Scientist: The target is the T9SS type A sorting domain-containing protein from a Saprospiraceae bacterium: MISFNSHQNFIKIEIFPNPAKENFVINVLDYNAEKMHLELFNLTGKRILIQRLFEGSNGIELGSVSSGVFVVKIFEQGRLVKSEKLIRL

The starting nanobody, numbered sequentially along its chain, is: QVQLQESGGGLVQSGGSLRLSCAASRNINSFVSMGWYRQAPGNQRELVASITRGGVINYVDSVKGRFTISRDIAENTVYLQMNSLNPEDTAVYYCKGLTARGRRLDNYWGKGTQVTVSS

Structure prediction before any mutation:
């Protein structure tokens, strides 16, 4: 059962696989996560991709993204909640 | 197992339109992402358009404004409407689906449909 205060639900975010090839998944486990999105950055700091995220599994296609090292940043209502290095093969 | 079958390819003059269909052998909501890729002879397969289970759509820059990806969940079908075609769009177009079961990811590919754009 969700807690008495739904605004206190915990957000569990899983990002896999890493390294990734053509795609990866961001799994968002939260009953009340609001307005989440991902931003993907290359090592020069250029934003490569922005994608809205929903509760559950979110597939992220990398077919137009070259191989290299990237930073995945995940935001909830504009606040950064997770930052992780992603290796694209 | 899972099968994806493309249709709607063919020969079209520059400036013309085609609509590709991808029929899935299972409920397309079981895919966390679906999309269209294309491959011209001598080139690597490249993403054209994708759509997530949640309805988030992405396009490669070269097709923005000309191509539209959509789906019909009741018919288990994903579409690619291709307008204002030019010879650079000539390729075999593949439907692709991604499933996730726990941490296991499986990619499924159709056999492809040829699109040829003549000047």
């Amino acid at each position: 059962m969700i807690s008495f205060n739904s605004h206190q639900n915990f957000i569990k975010i899983e990002i896999f696989p890493n390294p990734a090839k053509e795609n990866f998944v961001i799994n968002v486990l939260d009953y009340n996560a609001e307005k989440m999105h991902l931003e993907l950055f290359n090592l020069t700091g250029k934003r490569i991709l922005i994608q809205r995220l929903f509760e559950g599994s979110n597939g992220i296609e990398l077919g137009s993204v070259s191989s290299g090292v990237f930073v995945v940043k995940i935001f909830e209502q504009g606040r950064l909640v997770k930052s992780e290095k992603l290796i694209r093969l | 197992q899972v099968q994806l079958q493309e249709s709607g390819g063919g020969l079209v003059q520059s400036g013309g339109s085609l609509r590709l269909s991808c029929a899935a052998s299972r409920n397309i909501n079981s895919f966390v992402s679906m999309g269209w890729y294309r491959q011209a002879p001598g080139n690597q397969r490249e993403l054209v358009a994708s759509i997530t289970r949640g309805g988030v759509i992405n396009y490669v820059d070269s097709v923005k404004g000309r191509f539209t990806i959509s789906r019909d969940i009741a018919e288990n079908t994903v579409y690619l409407q291709m307008n204002s075609l030019n010879p650079e769009d000539t390729a075999v177009y593949y439907c692709k689906g991604l499933t996730a079961r726990g941490r296991r990811l499986d990619n499924y590919w159709g056999k492809g449909t040829q699109v040829t754009v003549s000047s």

Colleague: All structures and binding effects here are predictions from modelled interfaces, not measurements.

Scientist: In the first round, what's L105K in the binder likely to do to binding?

Colleague: Likely diminish it greatly. Leu105, in CDR3, rests against the target's Phe16, Pro17 and Val25, and with lysine no reliable bound arrangement emerges. That hydrophobic patch probably cannot compensate for burying a charge. Leucine stays.

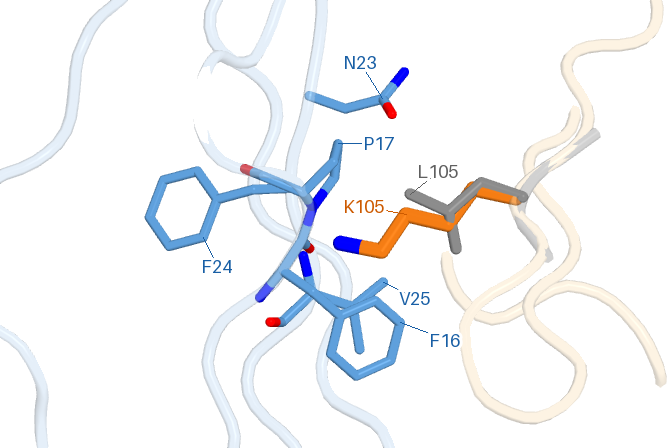
L105K laid onto the earlier design's pose, with the old side chain gray, the new one orange, and target residues including Phe16, Pro17 and Val25 blue. Dashes in these pictures mark polar contacts in a single prediction; only those that persist from model to model count as bonds in the text.

Scientist: Would you keep the L105I variant or drop it?

Colleague: Keep it; predicted binding improves, making it the running best. Isoleucine touches the same target residues, so the contacts don't explain the gain. Its different branching may suit the patch while preserving hydrophobicity.

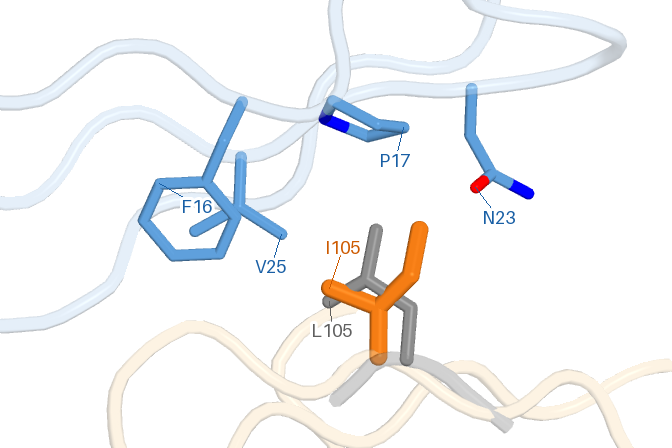
L105I beside target Phe16, Pro17 and Val25.

Scientist: Choose one label for L98H: beneficial, detrimental, or neutral.

Colleague: Strongly detrimental, by prediction. Leu98 in CDR3 lies against target Asn23, whereas the histidine variant finds no convincing placement. A rigid, polar ring may fit poorly against this strand.

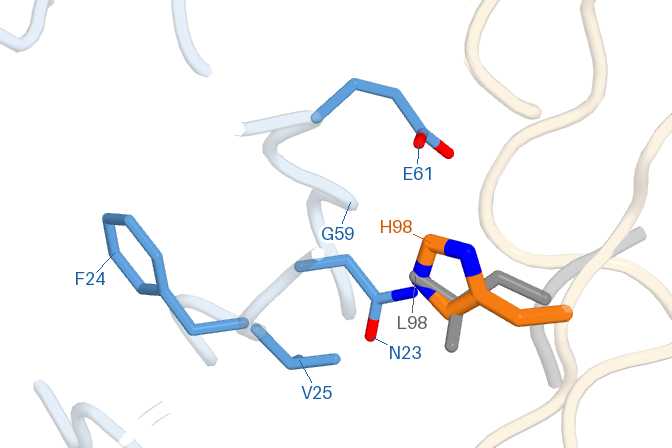
L98H near target Asn23, Phe24 and Val25.

Scientist: Does binding survive G54H intact?

Colleague: Yes, and it is predicted to improve greatly. The binder's Gly54, in CDR2, only grazes the target's Phe54; histidine settles against it, and this added ring contact plausibly drives the gain. Elsewhere, binder Val32 gains target Asn58 and binder Asn107 gains target Glu22, while binder Ser33 and Ile105 lose some packing. The running best now carries G54H/L105I.

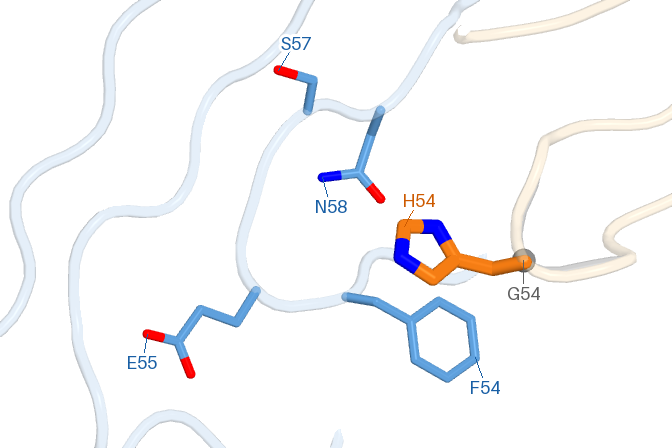
G54H with target Phe54, Glu55, Ser57 and Asn58.

Scientist: If the running best acquires R104K, which direction would binding move?

Colleague: Probably nowhere; the prediction stays flat. Either side chain at this CDR3 position merely brushes target Phe16, and the charge is conserved. Arginine stays.

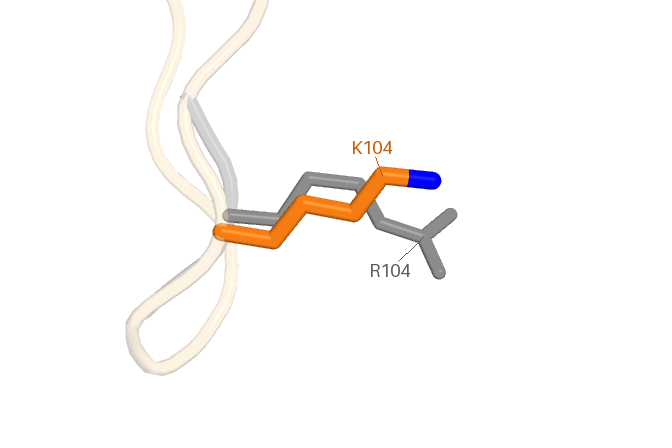
R104K, with no target residue close enough to draw.

Scientist: Is the L98K version a better binder than the running best?

Colleague: No, it's predicted to be far poorer. Where leucine meets target Asn23, lysine leaves no dependable bound model. Together with histidine, this suggests the position resists polar or charged side chains.

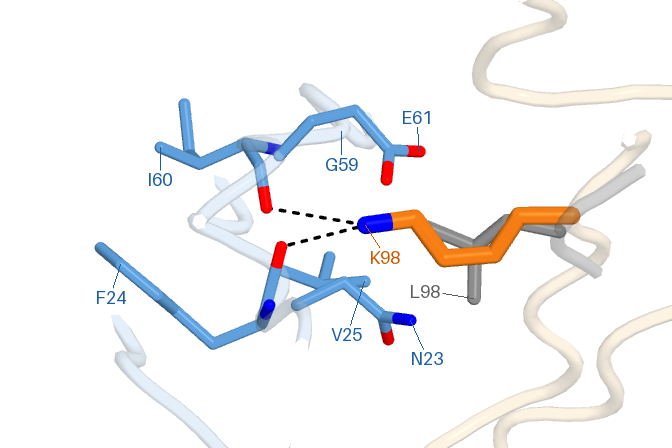
L98K near target Asn23, Val25 and Glu61.

Scientist: What's N107G likely to do to binding?

Colleague: Likely diminish it. Asn107 in CDR3 hydrogen-bonds to target Glu22 and Asn23, while glycine has no side chain and holds no lasting contact. Packing gained elsewhere, on target Gly59 and Val25, apparently doesn't compensate.

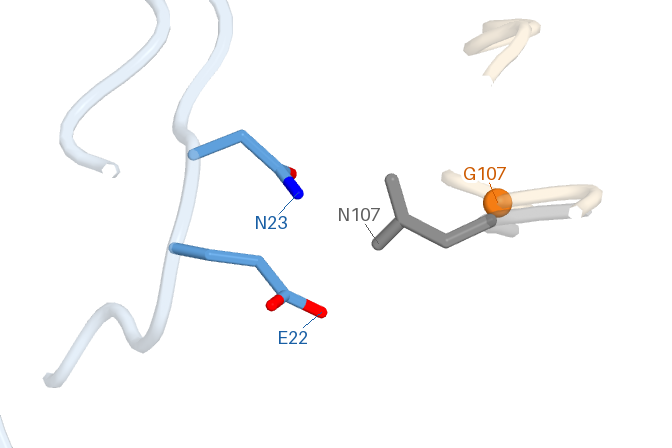
N107G beside target Glu22 and Asn23.

Scientist: Would you keep G55D or drop it?

Colleague: Either way; computed binding hardly shifts. Neither glycine nor aspartate at this CDR2 position consistently reaches the target, although some packing rearranges elsewhere. The running best retains glycine.

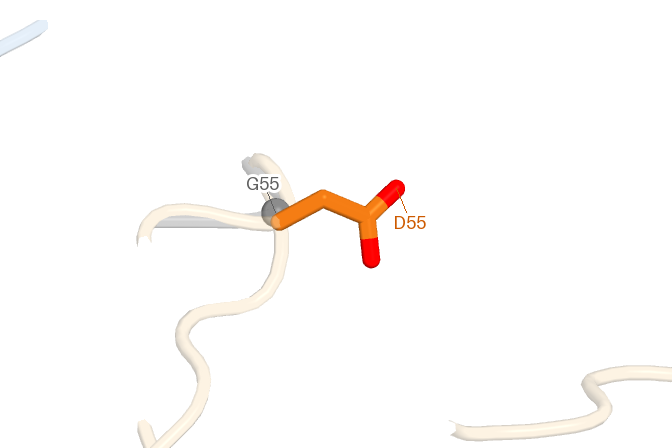
G55D, with no target residue near enough to show.

Scientist: Is S50L beneficial, detrimental, or neutral?

Colleague: Severely detrimental, in the prediction. Ser50 in CDR2 sits against target Glu61. So does leucine, but binder Leu47 loses its own contact with that glutamate. The contacts alone don't explain so large a drop; a bulky, greasy group may crowd a carboxylate that needs polar partners.

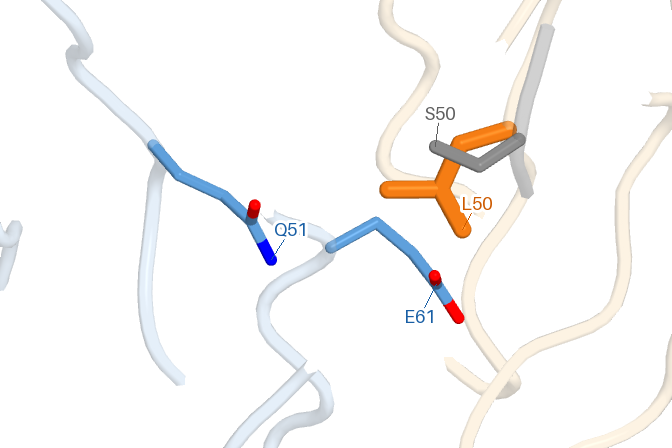
S50L beside target Gln51 and Glu61.

Scientist: Does binding survive N29S intact?

Colleague: Yes, it's predicted to be essentially intact. This CDR1 position has no persistent target contact as either asparagine or serine. The substitution isn't carried forward.

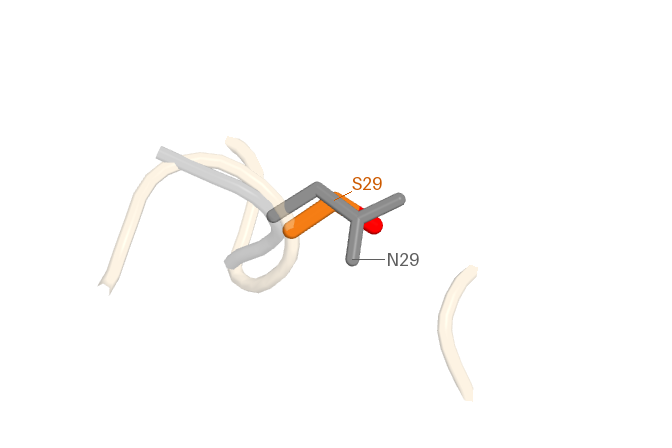
N29S, with no target residue within drawing range.

Scientist: Suppose this round adds R103K. Which way would binding move?

Colleague: It's expected to stay about level. Arg103 in CDR3 forms a salt bridge with target Glu14 and leans on target Phe16. Lysine touches both without the bridge, suggesting that this particular bond is dispensable. Arginine stays.

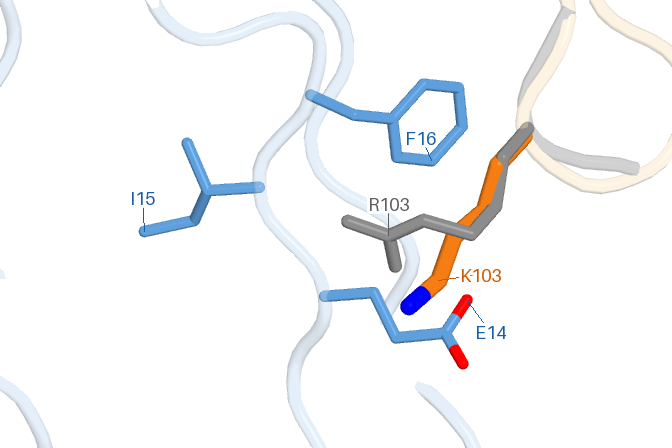
R103K with target Glu14, Ile15 and Phe16.

Scientist: Is the I105A version a better binder than the running best?

Colleague: No, they're predicted to be on par, so isoleucine remains. Alanine keeps target Phe16 but loses Pro17. Meanwhile, binder Leu98 and Ala100 pick up target Val25, and Ala100 also reaches Phe16. These neighbours may cover for the smaller side chain, so staying nonpolar seems to matter more here than bulk.

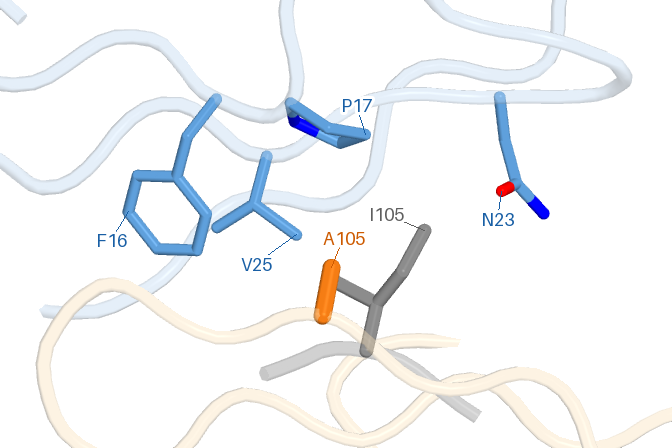
I105A beside target Phe16, Pro17 and Val25.

Scientist: What's A100M likely to do to binding?

Colleague: Likely nothing. Ala100 in CDR3 scarcely reaches target Val25, whereas methionine contacts target Phe16, Val25 and Ser57. Binder His54 also gains a hydrogen bond to the backbone of target Glu55. The contacts don't explain why this brings no predicted benefit, and alanine stays.

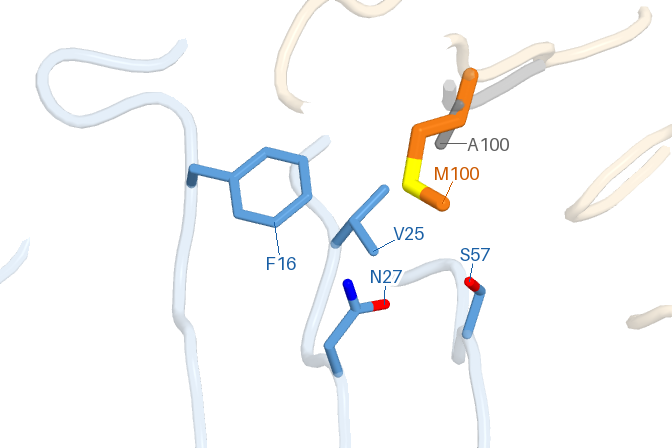
A100M among target Phe16, Val25, Asn27 and Ser57.

Scientist: Would you keep the S33R variant or drop it?

Colleague: Drop it; predicted binding suffers badly. Ser33 in CDR1 hydrogen-bonds to target Glu61, and the arginine variant has no trustworthy docked arrangement. Its charge complements glutamate, but it is probably too long for the space serine occupies.

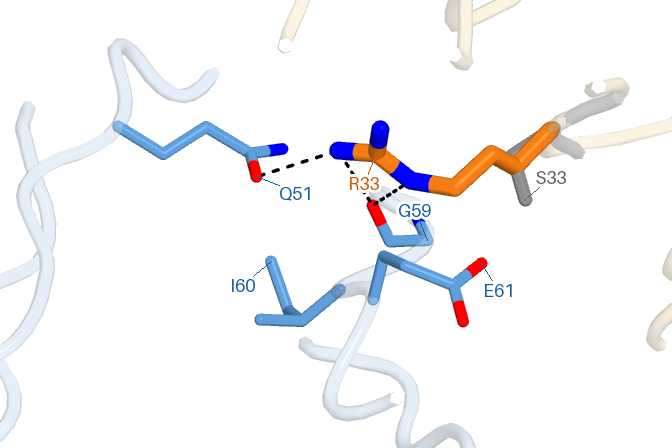
S33R near target Gln51, Gly59 and Glu61.

Scientist: Choose a label for N107K: beneficial, detrimental, or neutral.

Colleague: Detrimental, as modelled. Lysine forms a salt bridge with target Glu22, as binder Lys96 now does too, but asparagine's hydrogen bonds to target Glu22 and Asn23 disappear. Charge pairing seems a poor exchange for them.

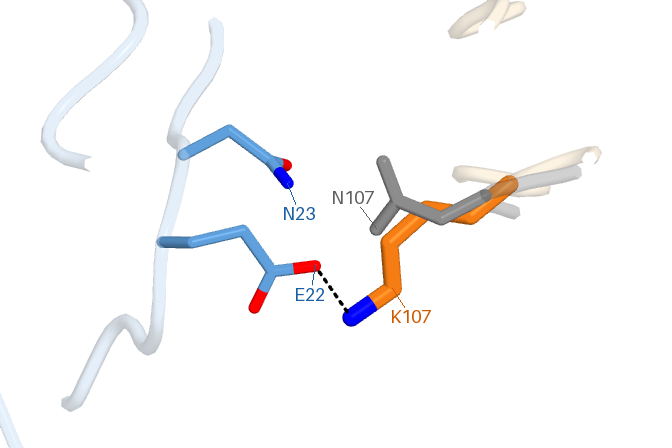
N107K beside target Glu22 and Asn23.

Scientist: Does binding survive L98V intact?

Colleague: No, it's predicted to weaken, though less than with histidine or lysine. Valine still touches target Asn23, while contacts shift around target Glu22 and Glu61. Its nonpolar character may preserve the binding mode, with its shorter reach filling the space less well.

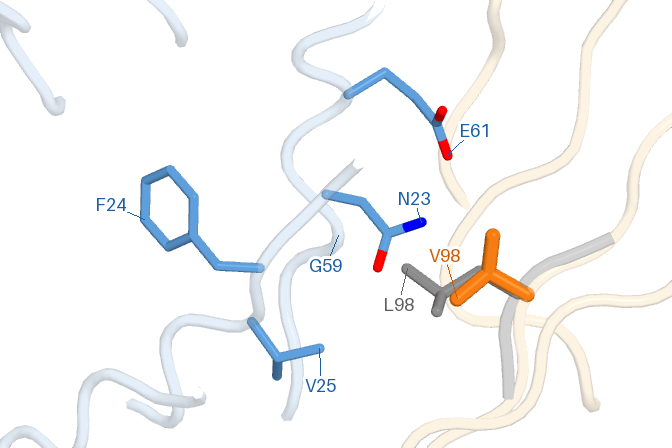
L98V near target Asn23, Phe24 and Val25.

Scientist: If the running best acquires N107R, which direction would binding move?

Colleague: Downward, the prediction says. Arginine keeps a hydrogen bond to target Asn23 and replaces the one to target Glu22 with a salt bridge. Reaching both partners is apparently insufficient; with glycine and lysine also faring worse, asparagine's compact, neutral amide may simply fit best.

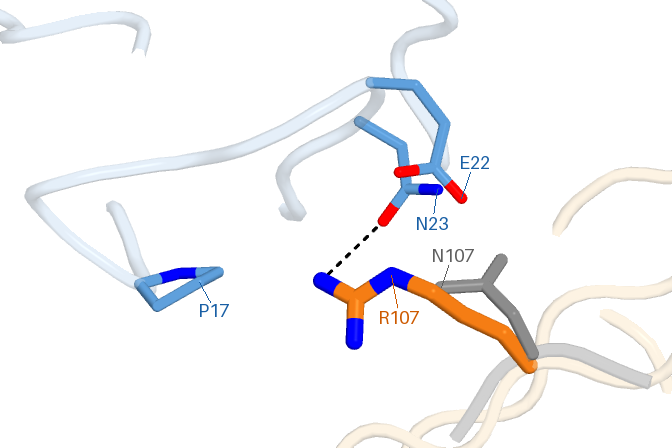
N107R with target Pro17, Glu22 and Asn23.

Scientist: Which design is best overall?

Colleague: G54H/L105I, which is predicted to bind far better than the start, with moderate confidence in its modelled interface: QVQLQESGGGLVQSGGSLRLSCAASRNINSFVSMGWYRQAPGNQRELVASITRHGVINYVDSVKGRFTISRDIAENTVYLQMNSLNPEDTAVYYCKGLTARGRRIDNYWGKGTQVTVSS

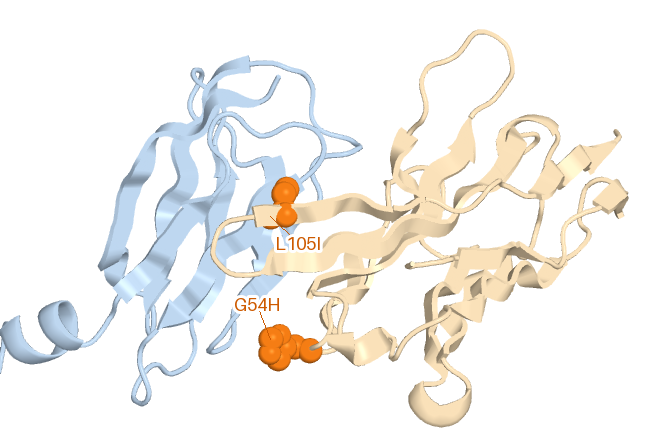
The whole final complex, with the target pale blue, the binder pale orange, and the G54H/L105I side chains as orange spheres.

Scientist: What does this target want from a binder?

Colleague: The predictions favor covering both of the target phenylalanines that the binder touches. Histidine at binder position 54, against target Phe54, gives the largest gain. Position 105, against target Phe16 and Pro17, favors a nonpolar side chain: isoleucine improves on leucine, and alanine matches isoleucine in the His54 background.

Around target Glu61, they favor a polar network, with hydrogen bonds from binder Ser33 and Tyr37, a salt bridge from Lys96, and small Ser50 alongside, although no round varies Tyr37 or Lys96. They also favor binder Leu98 against target Asn23, and binder Asn107 hydrogen-bonding to target Glu22 and Asn23.

In the binder, they argue against lysine at 105, bulky replacements at 33 or 50, polar or shorter residues at 98, and glycine or long cations at 107. The substitutions tried at 29, 55, 100, 103 and 104 make little difference. Extra contacts or salt bridges alone do not ensure better predicted binding.